Biochemist: The target is an XRE family transcriptional regulator from Corynebacterium: MTNATHLAGVIPAWEVRHRIQRAREVAGLRQPQLAEAIGVSRATLANVEQGVREPRRGELIAIAFATGVDLQWLETGNAPAGNDPEGGVMVGHQGLEPRTR

The starting antibody Fv is: VH: EVQLVESGGGLVQPGGSLRLSCAASGFTVSLYPMNWVRQAPGKGLEWVGEIRTIANKSTTHYAESVKGRFTISRDDSKNSLYLQMNSLKTEDTAVYYCARQVYGYSPDVGGKNLLGPWGQGTTVTVSS VL: DIVMTQTPLSLSVTPGQPASISCKSSQSLLHRYGFTYLNWVLQKPGQSPQRLIYEVSNRDSGVPDRFSGSGSGTDFTLKISRVEAEDVGVYYCMQALGPTTFGQGTKLEIK

Structural biologist: All structures and binding changes here are computed predictions, unconfirmed by measurement.

Biochemist: Numbering each chain sequentially, the first trial is heavy-chain T to N at position 53, in CDR-H2. The threonine grazes target A66. Is the variant a stronger or weaker binder?

Structural biologist: Stronger, by prediction, so it becomes the reference. Asparagine hydrogen-bonds to the A66 backbone, which its longer side chain probably reaches more easily. The pose shifts, bringing heavy-chain A55 against target T67 while shedding contacts around target G95 to E97.

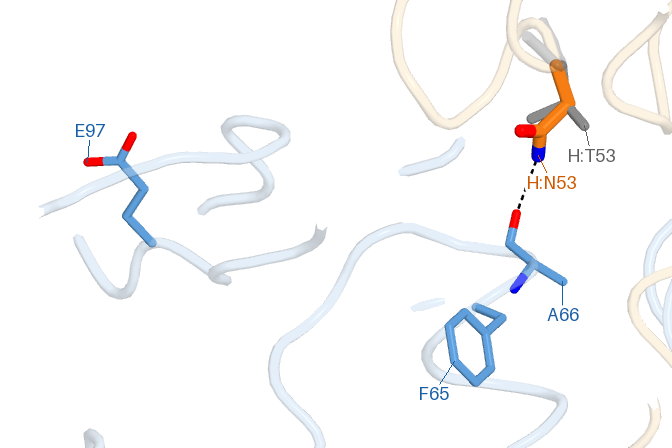
Heavy-chain T to N at position 53, old side chain gray and new orange, with target F65, A66 and E97 blue. Each close-up shows one of several predicted models, with close polar atoms joined by dashes; the text goes by what most predictions agree on, which may be fewer bonds.

Biochemist: Next come heavy-chain F to R at position 27, Y to H at 32 and Y to H at 105. In CDR-H1, F27 skims target E36 and Y32 bonds to its backbone. In CDR-H3, Y105 contacts target V40, R56, G58 and E59. Is affinity gained or lost?

Structural biologist: Predicted affinity is lost. R27 and H32 both meet E36, but H105 only brushes the target, the pose moves, and heavy-chain T28 loses a hydrogen bond to E36. This trial cannot separate the three effects.

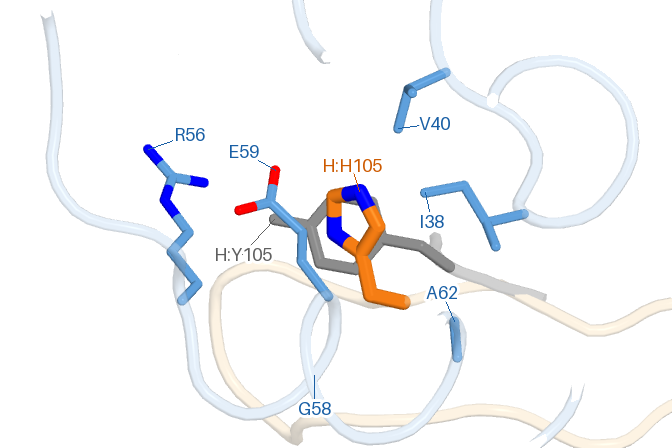
Heavy-chain Y to H at position 105, with target V40, R56, G58 and E59.

Biochemist: Could heavy-chain K to L at position 57 cost some grip? This CDR-H2 lysine has no stable target contact.

Structural biologist: Yes, the modelled grip loosens. Leucine makes no lasting contact either. The pose shifts, but the contacts don't explain the loss.

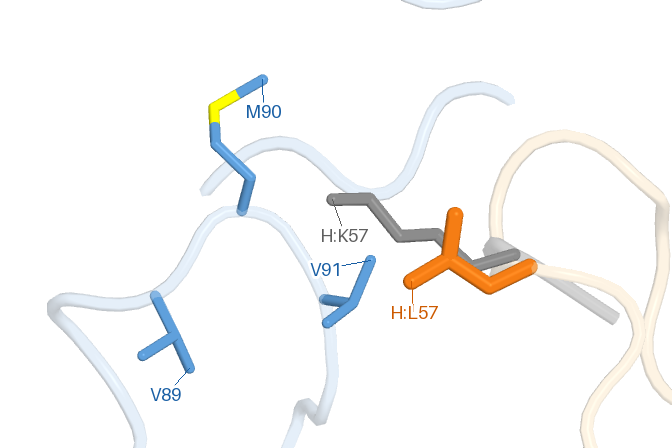
Heavy-chain K to L at position 57, with target V89, M90 and V91.

Biochemist: Should I prioritize heavy-chain G to S at position 111, in CDR-H3? The glycine doesn't consistently touch the target.

Structural biologist: Yes, predicted binding rises greatly, and this becomes the reference. Serine rests against target I61. A side chain here probably fills space beside that helix, and may also steady the loop.

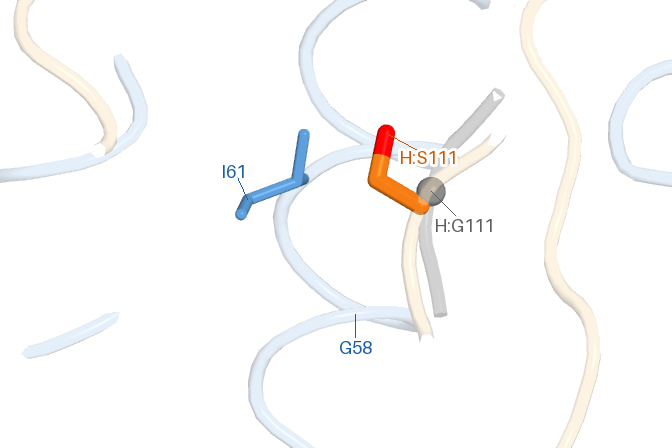
Heavy-chain G to S at position 111, with target G58 and I61.

Biochemist: Does heavy-chain N to I at position 113 weaken or strengthen the grip? This CDR-H3 asparagine has no regular target partner.

Structural biologist: Neither, in the prediction, so the reference stays. Isoleucine meets target F65, as do light-chain H31 and Y37, but the extra packing brings no clear benefit.

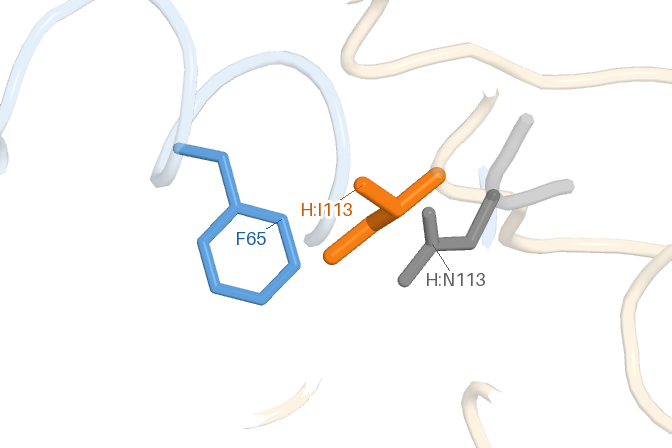
Heavy-chain N to I at position 113, with target F65.

Biochemist: How does heavy-chain N to Q at position 56 stack up against the reference? This CDR-H2 asparagine hydrogen-bonds to the backbone of target F65.

Structural biologist: Behind it on computed binding. Glutamine keeps that bond, but heavy-chain E50 loses one to target H93. The extra length may disturb the neighbouring fit.

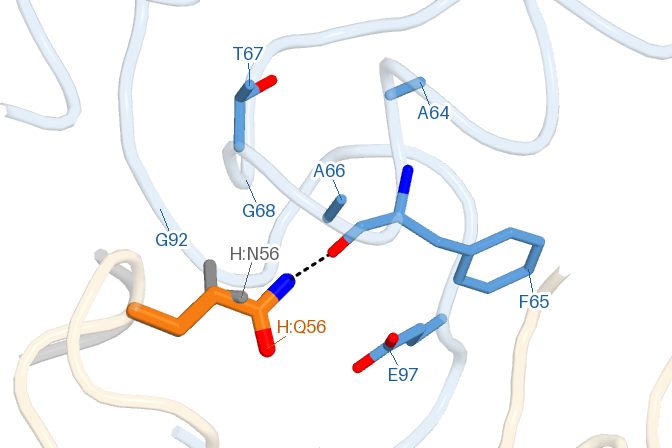
Heavy-chain N to Q at position 56, with target F65 and G68.

Biochemist: Take heavy-chain Y to H at position 32 alone. The tyrosine lies against target E36 and A37, bonding to the E36 backbone. Stronger or weaker?

Structural biologist: Neither; it is expected to bind equivalently, and tyrosine stays. Histidine also bonds to E36 and touches A37, apparently doing much the same job.

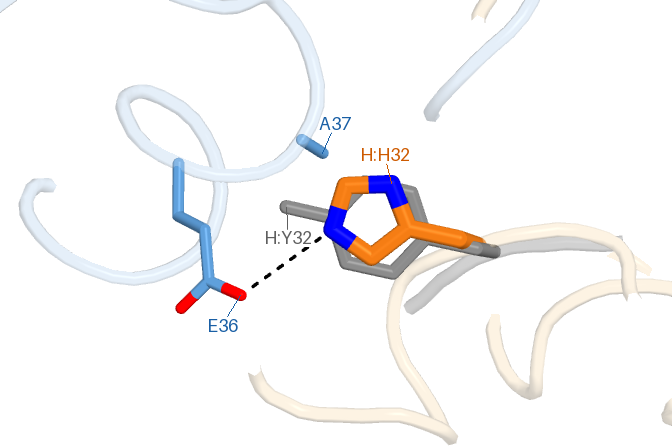
Heavy-chain Y to H at position 32, with target E36 and A37.

Biochemist: Tell me whether heavy-chain S to N at position 111, where serine touches target I61, gains or loses affinity.

Structural biologist: Predicted affinity is about unchanged, so serine remains. Asparagine instead sits against target G58 and bonds to its backbone, suggesting that either small polar residue can engage this helix.

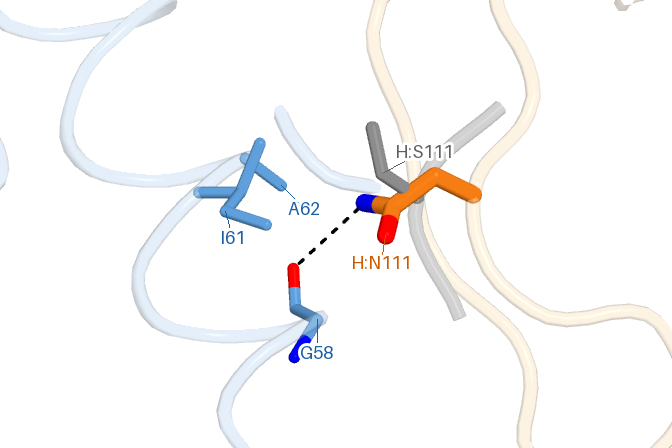
Heavy-chain S to N at position 111, with target G58 and I61.

Biochemist: Could light-chain H to N at position 31 loosen the grip? This CDR-L1 histidine leans on target L96.

Structural biologist: Yes, the predicted grip weakens. Asparagine holds no steady contact and the pose moves. The ring probably offers leucine a packing surface that the smaller amide cannot.

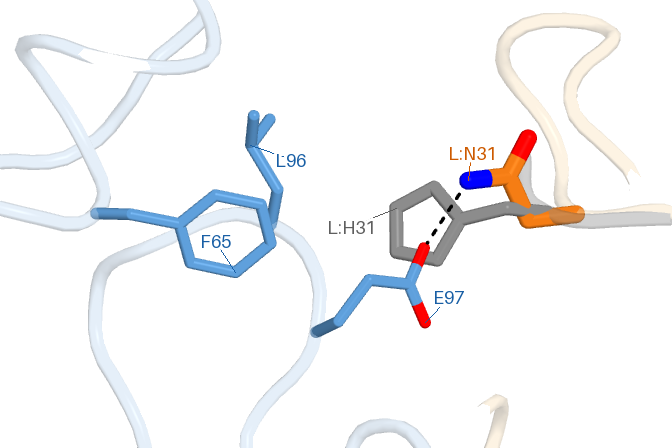
Light-chain H to N at position 31, with target F65 and L96.

Biochemist: Is heavy-chain N to F at position 53 worth prioritizing? The asparagine bonds to the backbone of target A66.

Structural biologist: No, computed binding falls steeply. Phenylalanine touches A66 but cannot make that hydrogen bond, and its bulk probably forces the accompanying change of pose. Heavy-chain E50 and N56 lose their bonds to target H93 and F65, although heavy-chain R52 gains a salt bridge with target E97.

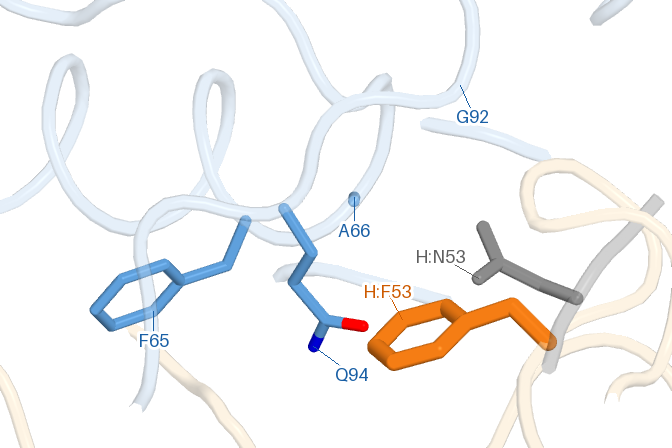
Heavy-chain N to F at position 53, with target F65 and A66.

Biochemist: Does heavy-chain Y to R at position 105 weaken or strengthen binding? The tyrosine spans target V40, R56, G58 and E59, with a backbone bond to I38.

Structural biologist: It greatly weakens predicted binding. Arginine keeps the backbone bond and forms a salt bridge with E59, but sits near positively charged R56. Repulsion and lost ring packing probably outweigh the bridge.

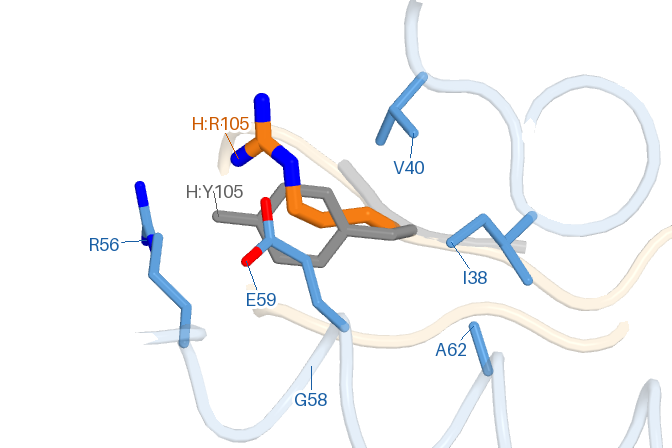
Heavy-chain Y to R at position 105, with target V40, R56 and E59.

Biochemist: Now take heavy-chain Y to K at position 32 and R to T at 52, with light-chain L to Y at 97. Y32 contacts target E36 and A37, R52 grazes target G92, and L97, in CDR-L3, pairs backbones with target G95. How does this compare?

Structural biologist: Far behind the reference on modelled binding. K32 bonds to the E36 and A37 backbones, T52 skims target V91, and Y97 loses the G95 bond. That loss may contribute, but no single mutation can be blamed.

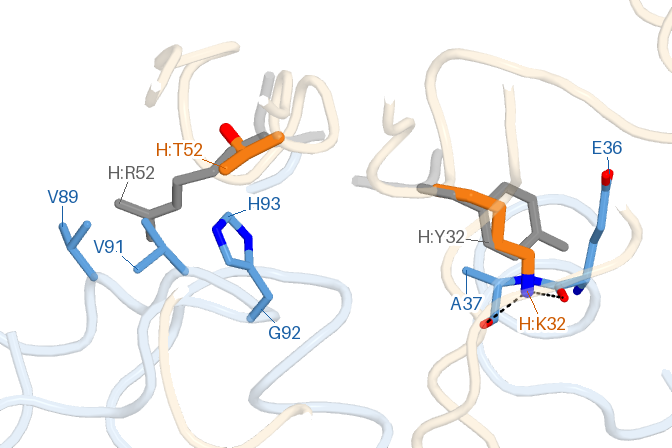
Heavy-chain Y to K at position 32 and R to T at 52, with target E36, A37, V91 and G92.

Biochemist: Another trial combines heavy-chain N to I at position 113 with light-chain F to L at 35 and A to I at 96. N113 lacks a steady partner, F35 rests on target I61, and A96 brushes target G95. Stronger or weaker?

Structural biologist: Predicted stronger, and all three enter the reference. I113 packs against target F65, while L35 and I96 only graze target I61 and L96, respectively. Heavy-chain Y103 gains contact with target A66, and light-chain H31 and Y37 with target L96. Since I113 alone makes little difference, the light-chain mutations probably contribute, perhaps by repositioning neighbours.

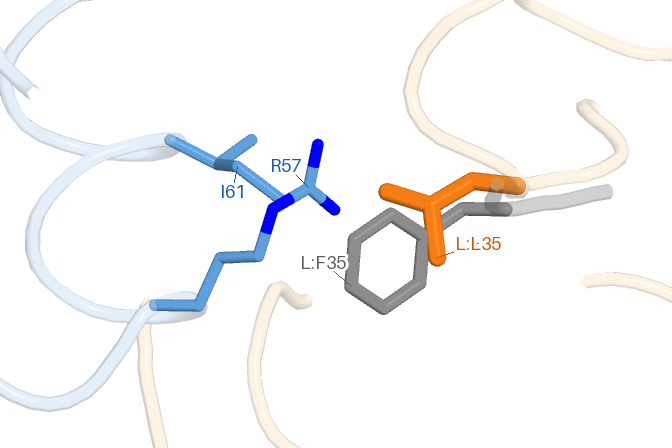
Light-chain F to L at position 35, with target R57 and I61.

Biochemist: What about heavy-chain L to Y at position 31, A to L at 55 and I to P at 113? L31 touches target Q33 and E36, A55 target L29 and T67, and I113 target F65. Is affinity gained or lost?

Structural biologist: Predicted affinity drops sharply. The pose is too uncertain to assign new contacts or a cause.

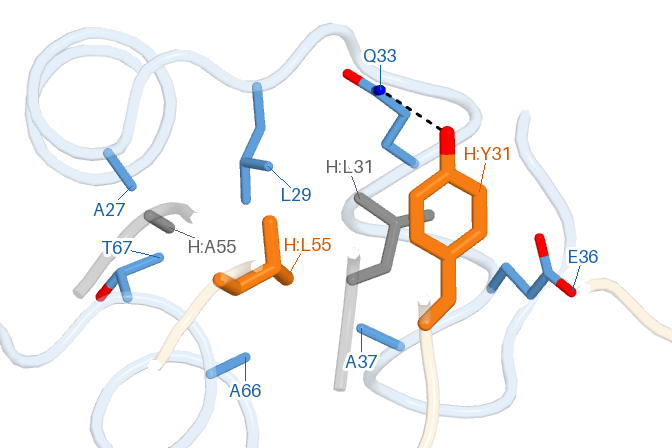
Heavy-chain A to L at position 55 and L to Y at 31, with target L29, Q33, E36 and T67.

Biochemist: Could heavy-chain Y to H at position 105 alone cost grip? The tyrosine still covers target V40, R56, G58 and E59 and pairs backbones with I38.

Structural biologist: Yes, the computed grip loosens. Histidine retains only G58 and E59, the pose shifts, and some light-chain contacts with target I61 and L96 disappear. The smaller ring seems unable to span this patch.

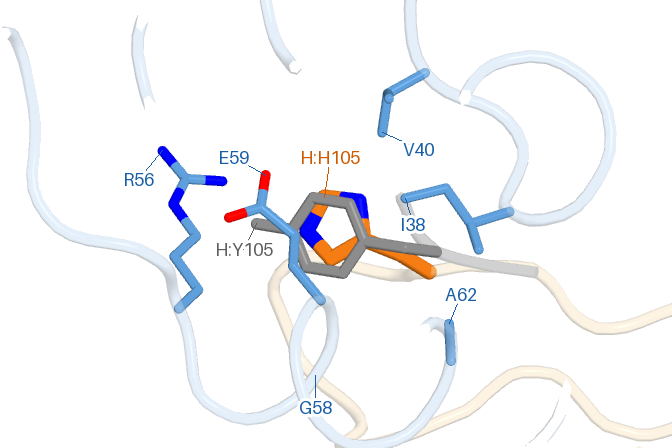
Heavy-chain Y to H at position 105, with target I38, V40, G58 and E59.

Biochemist: Which design is best overall?

Structural biologist: The one carrying heavy-chain N53, S111 and I113 with light-chain L35 and I96, predicted to bind far better than the start: VH: EVQLVESGGGLVQPGGSLRLSCAASGFTVSLYPMNWVRQAPGKGLEWVGEIRNIANKSTTHYAESVKGRFTISRDDSKNSLYLQMNSLKTEDTAVYYCARQVYGYSPDVGSKILLGPWGQGTTVTVSS VL: DIVMTQTPLSLSVTPGQPASISCKSSQSLLHRYGLTYLNWVLQKPGQSPQRLIYEVSNRDSGVPDRFSGSGSGTDFTLKISRVEAEDVGVYYCMQILGPTTFGQGTKLEIK

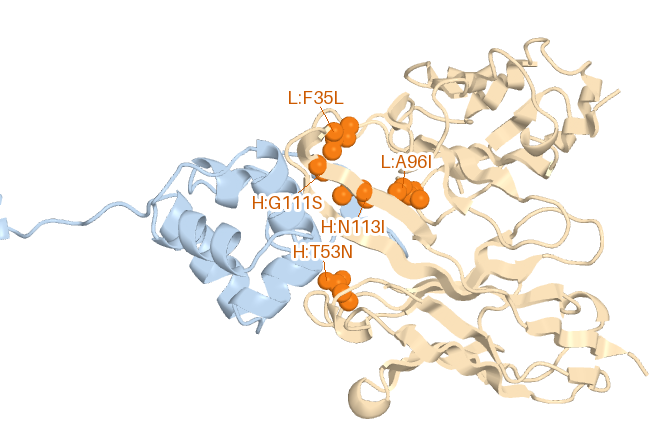
The final complex, target pale blue and binder pale orange, with side chains that differ from the start as orange spheres.

Biochemist: What does this target want from a binder?

Structural biologist: The predictions favor short amides at heavy-chain 53 and 56, bonding to the target backbone around F65 and A66. They favor tyrosine at heavy-chain 105 and a small polar side chain at 111, beside target G58 and I61. Target F65 and L96 take hydrophobic and ring packing from heavy-chain Y103 and I113 and light-chain H31, Y33 and Y37. Target E36 is held by heavy-chain T28, L31 and either tyrosine or histidine at 32.

They disfavor phenylalanine at heavy-chain 53, glutamine at 56, leucine at 57, arginine or histidine at 105, and asparagine at light-chain 31. A new salt bridge appears to be a poor trade when it costs established packing or backbone hydrogen bonds.